Engineer: The target is the antitoxin HicB from Bifidobacterium: MADESDRYVYRIHWSNDDDGFVATVAELPGLRFIARSSVDALSGLRVLAAERVAAMRSKGQDVPEPFEDRHYSGHIMVRVPPEVHRRLTIEAAEQGVSLNRLVQSRLS

The starting antibody Fv, with its heavy (HC) and light (LC) chains each numbered sequentially, is: VH: EVQLVESGGGLVKPGGSLKLSCAASGFTFIPFEMSWVRQSPEKRLEWVATIQGFSGNTYYPDSVKGRFTISRDNAKNTLYLQMSSLRSDDTAIYYCTRRSVSGWELAYWGQGTILTVSS VL: DIVVTQSPKFMSTSAGDRVSITCKARQDISSFLNWYQQKPGQSPKLLIYRASSRHTGVPDRFTGSGSGTDFTLTISSVQSEDVADYFCQQDKTLTYTFGAGTKLELK

In silico complex, binder last:
Amino acid sequence: MADESDRYVYRIHWSNDDDGFVATVAELPGLRFIARSSVDALSGLRVLAAERVAAMRSKGQDVPEPFEDRHYSGHIMVRVPPEVHRRLTIEAAEQGVSLNRLVQSRLS
Amino acid sequence: EVQLVESGGGLVKPGGSLKLSCAASGFTFIPFEMSWVRQSPEKRLEWVATIQGFSGNTYYPDSVKGRFTISRDNAKNTLYLQMSSLRSDDTAIYYCTRRSVSGWELAYWGQGTILTVSS
Amino acid sequence: DIVVTQSPKFMSTSAGDRVSITCKARQDISSFLNWYQQKPGQSPKLLIYRASSRHTGVPDRFTGSGSGTDFTLTISSVQSEDVADYFCQQDKTLTYTFGAGTKLELK
């Protein structure tokens, strides 16, 4: 029952500003834990994440689905400045490709 | 709310031993490194021991190394300080402390327990 | 161990005055310097961490500044409840060290 947080995306990095290893978890933004080793940072954050998920359940709140378990259609909508839209439209036409194909190649 | 409650202080003769306890509540205990800080009768603060959460690594200043042992019981949410070969200059208030979540500063302090070493 | 030297040892002032307490580290500790307040009969309480960040609930009149080796705690307008001992402490290393303290009194 606490297995959602076991499949979350955890990251660890060194932070000069904190003089320590920082662990974060993508599915629970704002949750972080620092430690003197990367193993302790990860282990500590996993405990705190499980605690957060248990608290969310007890309050009837939706627990975040692990990103790996979600569906990704490949369809996204982006709002850009009108000048960016114009530039990309002209470039796509010059290259003989659709705007979508041009944008896709820029993201790869 | 975070609570740290020390106990076990008392009067001990030089050369004696004593074990202090700190009951922790209001937070998930296991991940946090914990420390003991003492305050002499002259009000000088001195760090005396740290134990890390998961690794359990311990650290001491030279003034107490070899005489003091910090330990923790994660099942009981309790921190300990075993003191031996006590001297008169170990007389102090002993505080249990915990760092903040996002830094190393000592954000939480108990009310302290008094050790007096006197013949 | 990183020695931190605190001054003055004693300070007597009037309500509303601006006061400053200094802490000097013998070597560069970046911004890893904290300030604690201890009122009579109480445990120390964290005031300032990482040289300049106020701990939750600390009034705006308390300001920390400095980096490297020279640090200052300033109280912009002293109140009667500010009568206390003040301690600096470095946490650059695991071997925490504290200043000797400053006792603040009102005249």
């Amino acid at each position: 029952m606490a297995d959602e947080s076991d499949r979350y995306v955890y990251r660890i990095h060194w932070s000069n500003d904190d003089d320590g290893f920082v662990a974060t978890v993508a599915e629970l933004p704002g949750l972080r834990f620092i430690a003197r080793s990367s193993v302790d940072a990860l282990s500590g954050l996993r405990v705190l994440a499980a605690e957060r998920v248990a608290a969310m359940r007890s309050k009837g709140q939706d627990v975040p689905e692990p990103f790996e378990d979600r569906h990704y259609s490949g369809h996204i909508m982006v709002r850009v400045p009108p000048e960016v839209h114009r530039r990309l439209t002209i470039e796509a036409a010059e290259q003989g490709v659709s705007l979508n194909r041009l944008v896709q190649s820029r993201l790869s | 709310e975070v609570q740290l409650v020390e106990s076990g202080g008392g009067l001990v003769k030089p050369g004696g031993s004593l074990k202090l306890s700190c009951a922790a509540s209001g937070f998930t205990f296991i991940p946090f490194e914990m420390s003991w800080v003492r305050q002499s009768p002259e009000k000088r603060l001195e760090w005396v021991a740290t134990i890390q959460g998961f690794s359990g690594n311990t650290y001491y200043p030279d003034s107490v190394k070899g005489r003091f042992t910090i330990s923790r019981d994660n099942a009981k949410n309790t921190l300990y300080l075993q003191m031996s070969s006590l001297r008169s200059d170990d007389t102090a208030i002993y505080y249990c402390t915990r760092r903040s979540v996002s830094g190393w500063e000592l954000a939480y302090w108990g009310q302290g327990t008094i050790l007096t070493v006197s013949s | 161990d990183i020695v931190v030297t605190q001054s003055p040892k004693f300070m007597s002032t009037s309500a509303g005055d601006r006061v400053s307490i200094t802490c000097k580290a013998r070597q560069d500790i970046s911004s890893f310097l904290n300030w604690y307040q201890q009122k009579p009969g109480q445990s120390p309480k964290l005031l300032i961490y990482r040289a300049s960040s106020r701990h939750t609930g600390v009034p705006d009149r308390f300001t920390g500044s400095g980096s490297g080796t020279d640090f200052t705690l300033t109280i912009s307008s002293v109140q009667s409840e500010d009568v206390a001992d003040y301690f600096c402490q470095q946490d650059k290393t695991l071997t925490y060290t504290f200043g000797a303290g400053t006792k603040l009194e009102l005249k």

Analyst: Every structure and outcome here is predicted, and none rests on measured binding.

Engineer: The first round combines HC T28D, HC R99H, LC F32L and LC Y96D. What do the original residues touch?

Analyst: HC T28 in CDR-H1 hydrogen-bonds to target E51. HC R99 in CDR-H3 lies against target F33 and I34, bonding to the I34 backbone. LC F32 in CDR-L1 covers target D18 and D19, and LC Y96 in CDR-L3 hydrogen-bonds to target R36. The set is predicted to weaken binding. HC D28 brings negative charge near E51, the histidine only grazes I34, the leucine keeps just D18, and LC D96 loses R36. Repulsion and lost contacts probably both contribute.

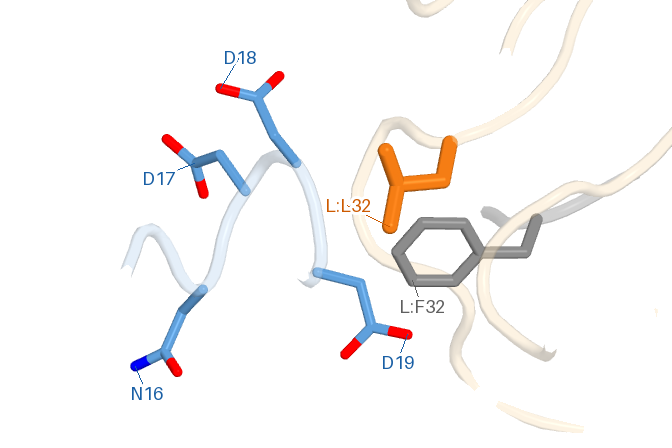
LC F32L near target N16, D17, D18 and D19, with the old side chain gray, the new one orange and target residues blue. Here and below, any dashes link polar atoms that lie close in one sampled model; the text counts only contacts that most of the models share.

Engineer: What about LC L94Y?

Analyst: This CDR-L3 leucine rests against target R36. Predicted affinity is about the same, so the starting design remains the running best. Tyrosine keeps that contact, while LC Y96 loses its bond to R36.

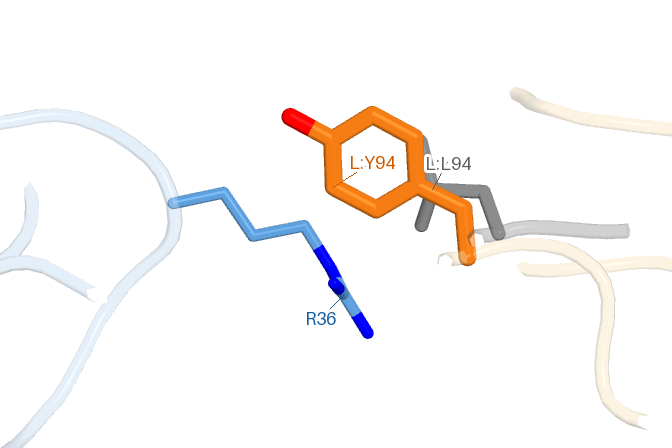
LC L94Y beside target R36.

Engineer: And HC E33D, F54M and R99N with LC L94E?

Analyst: HC E33 in CDR-H1 forms a salt bridge with target R36, which LC L94 also touches. HC F54 in CDR-H2 covers target helix residues S43, G44 and V47, and HC R99 holds the strand at I34. This combination underperforms in silico. The shorter HC D33 and N99 lose their contacts, and methionine shifts toward target D40. LC E94 forms its own bridge to R36, apparently not enough to compensate.

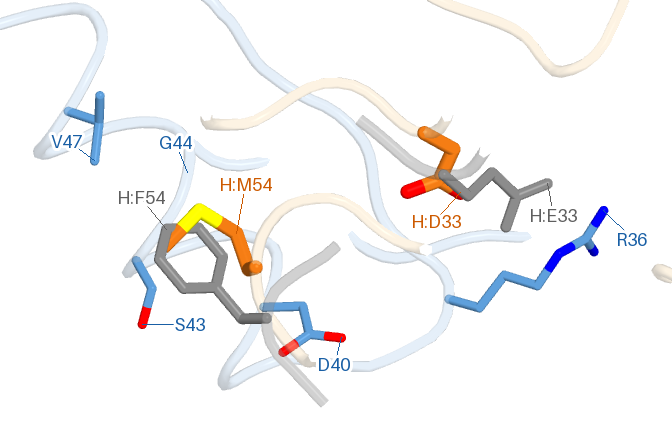
HC F54M and E33D with target R36, D40, S43, G44 and V47.

Engineer: What does HC F54Y do alone?

Analyst: It adds a hydroxyl to the ring covering target S43, G44 and V47. Predicted binding hardly changes. Tyrosine contacts target V39, D40 and S43, with a backbone hydrogen bond to D40, so it seems to trade one helix patch for another.

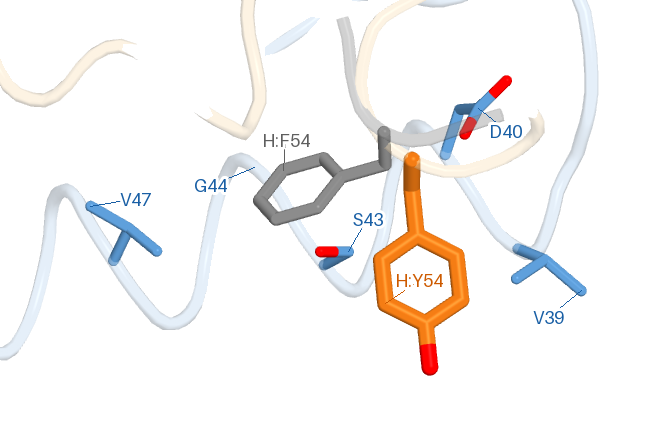
HC F54Y with target V39, D40, S43, G44 and V47.

Engineer: How about HC P31L, Q52W and R99E with LC R50H?

Analyst: HC P31 in CDR-H1 nestles against target F33, G44 and V47, while HC Q52 in CDR-H2 skims target R36 and D40. HC R99 holds I34. LC R50 in CDR-L2 pairs with target D18 and bonds to the D17 backbone. This is expected to be a much weaker binder. No reliable bound arrangement emerges, so crowding and charge reversal are only guesses.

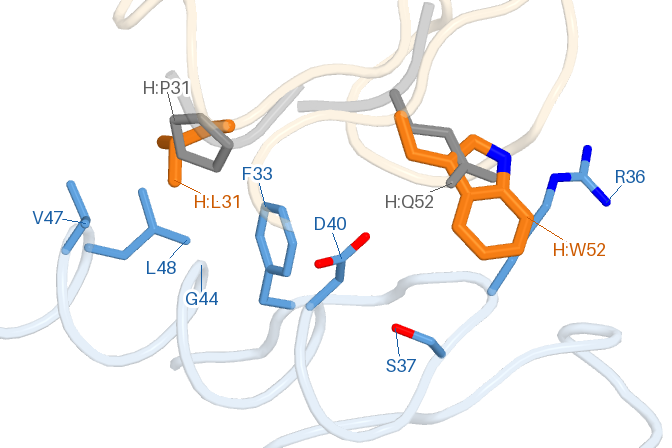
HC P31L and Q52W near target F33, R36, D40, G44 and V47.

Engineer: And HC P31D with LC L94W?

Analyst: These replace the proline against target F33, G44 and V47 and the leucine against R36. Predicted affinity is far lower, and the binder's placement is uncertain. Burying a carboxylate on that nonpolar patch could be costly, though the bulky tryptophan may contribute.

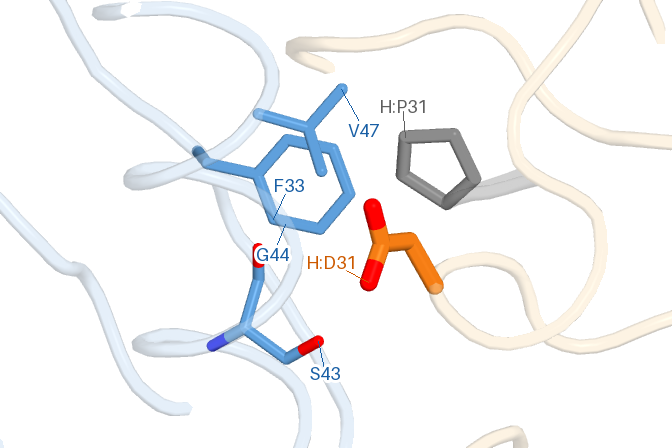
HC P31D near target F33, S43, G44 and V47.

Engineer: What happens with LC R50H by itself?

Analyst: The arginine engages target D17 and D18. The variant performs about equally in silico. Histidine only brushes D17 and loses the D18 salt bridge, which therefore looks dispensable, perhaps because water competes for those charges.

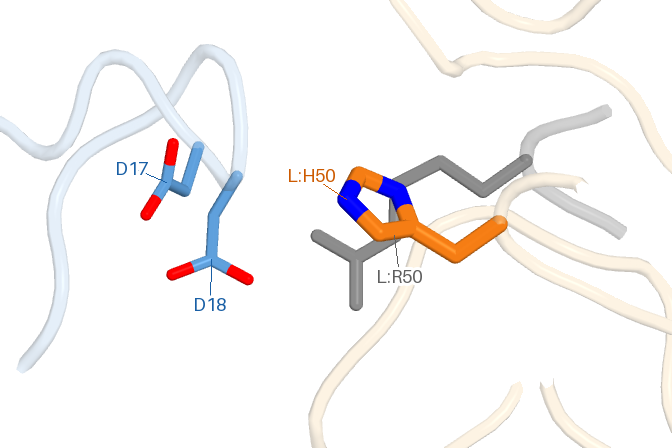
LC R50H beside target D17 and D18.

Engineer: What about HC V101A?

Analyst: This CDR-H3 valine lightly touches target R32 and I34. The mutation is predicted to strengthen binding and enters the running best. Alanine makes a backbone-to-backbone hydrogen bond with I34, and HC F32 reaches target L48, although HC S55 loses its bond to target D40. A smaller side chain may let the loop settle against the strand.

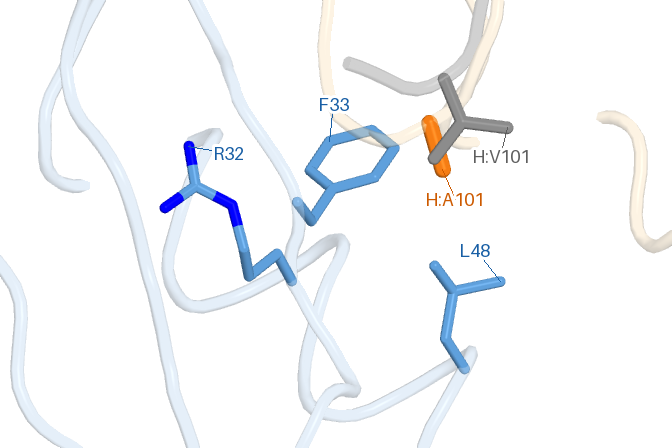
HC V101A with target R32, F33 and L48.

Engineer: On that background, what about HC P31S with LC R50H?

Analyst: The proline still sits against target F33, G44 and V47, and the arginine pairs with D18. The pair underperforms badly in silico. Serine makes only glancing contact with that patch, and histidine gives up the salt bridge. Since LC R50H was neutral earlier, lost nonpolar packing at HC 31 is the likelier cause.

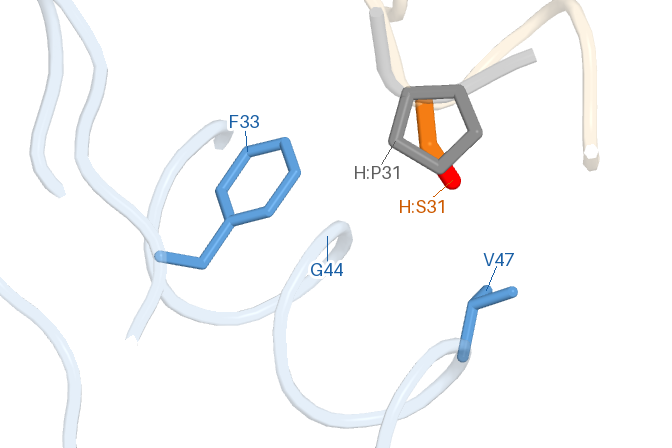
HC P31S with target F33, G44 and V47.

Engineer: And HC F27R, R99M and A101M with LC R50K?

Analyst: HC F27 in CDR-H1 grazes target E51, HC R99 and A101 bond to the I34 backbone, and LC R50 pairs with D18. Predicted affinity is lower. HC R27 finds no lasting partner, and both methionines lose the I34 bonds, though HC M101 reaches target L48. Lysine keeps the D18 bridge but approaches positively charged target R32. Loosening the strand contact is a plausible cause.

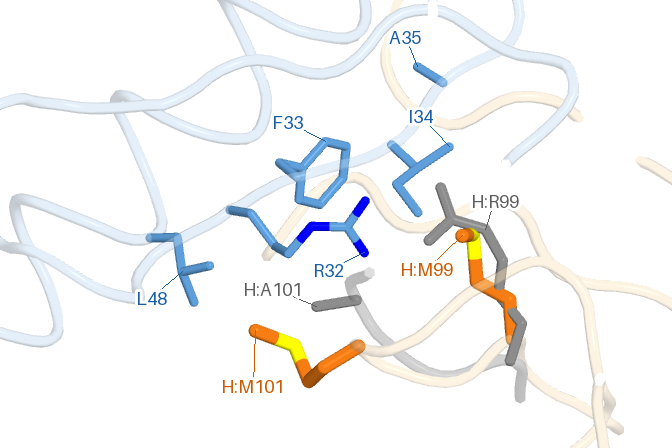
HC A101M and R99M with target R32, F33, I34, A35 and L48.

Engineer: How about HC F27I, P31W and S102N with LC R50G?

Analyst: HC F27 skims target E51, HC P31 meets the F33 patch, HC S102 in CDR-H3 touches target R32, and LC R50 bridges to D18. Together they are predicted to weaken binding sharply. The complex is too uncertain to read contacts from, but tryptophan may be too large for the proline's place.

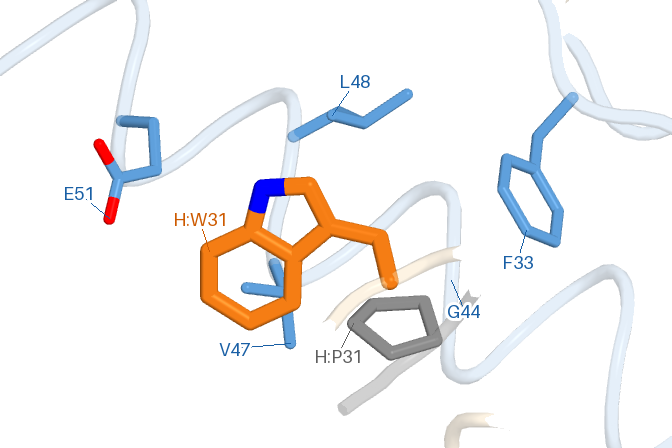
HC P31W near target F33, G44, V47, L48 and E51.

Engineer: And HC P31E with HC S102A?

Analyst: The proline contacts target F33, G44 and V47, and the serine contacts target R32. A far weaker binder is expected, again without a dependable bound structure. Charge on the nonpolar patch is a suspect, as with aspartate, but the mutations aren't separated.

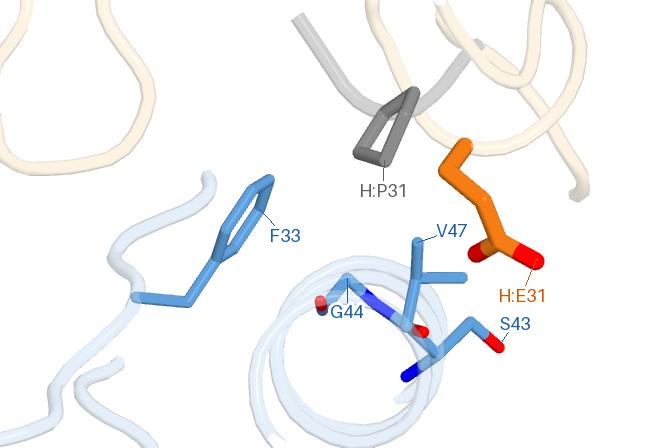
HC P31E near target F33, S43, G44 and V47.

Engineer: What about HC T28S with HC S55T?

Analyst: HC T28 now touches target V47 and bonds to E51 through both side chain and backbone. HC S55 in CDR-H2 only brushes target D40. The pair outperforms the running best in silico and is carried forward. Serine keeps the E51 bonds but drops V47, and threonine remains marginal at D40, so the contacts don't explain the gain.

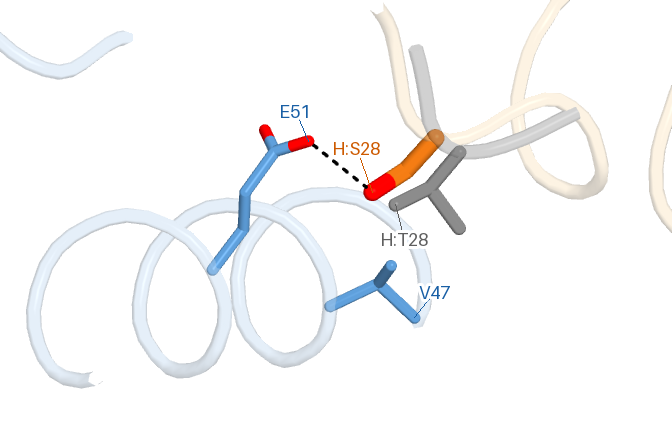
HC T28S with target V47 and E51.

Engineer: And HC P31V and Q52A with LC T93S and L94F?

Analyst: HC P31 meets target F33, G44 and V47, HC Q52 grazes R36, LC T93 in CDR-L3 has no stable contact, and LC L94 rests on R36. Predicted affinity is higher, and all four join the running best. Valine keeps the proline's contacts and adds target L48, while alanine skims D40. LC S93 makes a backbone hydrogen bond with target D19. LC F94 makes one with R36 and packs against it and target W14 and G20. Broader nonpolar packing may outweigh the lost bond between HC A101 and I34, but no single mutation can be credited.

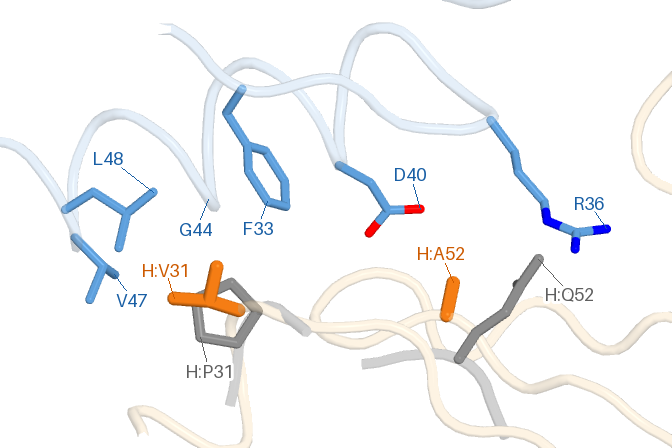
HC P31V and Q52A with target F33, R36, D40, G44, V47 and L48.

Engineer: What about HC S102T with HC E105W?

Analyst: Both are in CDR-H3, where the serine brushes target I34 and the glutamate has no lasting contact. Predicted affinity is essentially unchanged, so neither is kept. Threonine touches target R32, and tryptophan finds no partner. HC A101 regains its I34 bond while LC K92 loses a salt bridge to target D19, possibly an even trade.

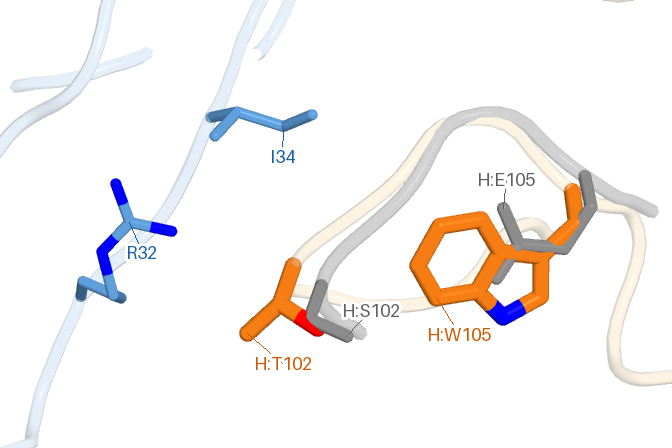
HC S102T and E105W near target R32 and I34.

Engineer: Which design is best overall?

Analyst: The one carrying HC T28S, P31V, Q52A, S55T and V101A with LC T93S and L94F. It has a confidently modelled interface and is expected to be a much stronger binder than the start: VH: EVQLVESGGGLVKPGGSLKLSCAASGFSFIVFEMSWVRQSPEKRLEWVATIAGFTGNTYYPDSVKGRFTISRDNAKNTLYLQMSSLRSDDTAIYYCTRRSASGWELAYWGQGTILTVSS VL: DIVVTQSPKFMSTSAGDRVSITCKARQDISSFLNWYQQKPGQSPKLLIYRASSRHTGVPDRFTGSGSGTDFTLTISSVQSEDVADYFCQQDKSFTYTFGAGTKLELK

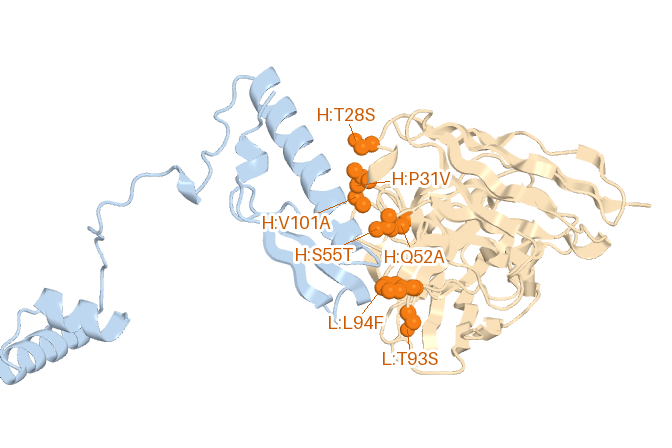
The final complex, with the target pale blue, the binder pale orange and side chains that differ from the start as orange spheres.

Engineer: So what does this target want from a binder?

Analyst: The predictions favor a compact nonpolar residue at HC 31 against target F33, G44, V47 and L48, an aromatic at HC 54 on the helix, and small hydroxyl residues at HC 28 and 55 for target E51 and D40. Along the strand, they favor HC R99 bonding to I34, with a small residue at HC 101. Target R36 is enclosed by HC E33, HC W104 and LC F94, while HC W104 and LC F32, K92 and S93 engage the target's D18–D19 turn.

They argue against charged, polar or larger residues at HC 31, acid near target E51, shortening HC E33 and replacing HC R99, although all those warnings come from combined mutations.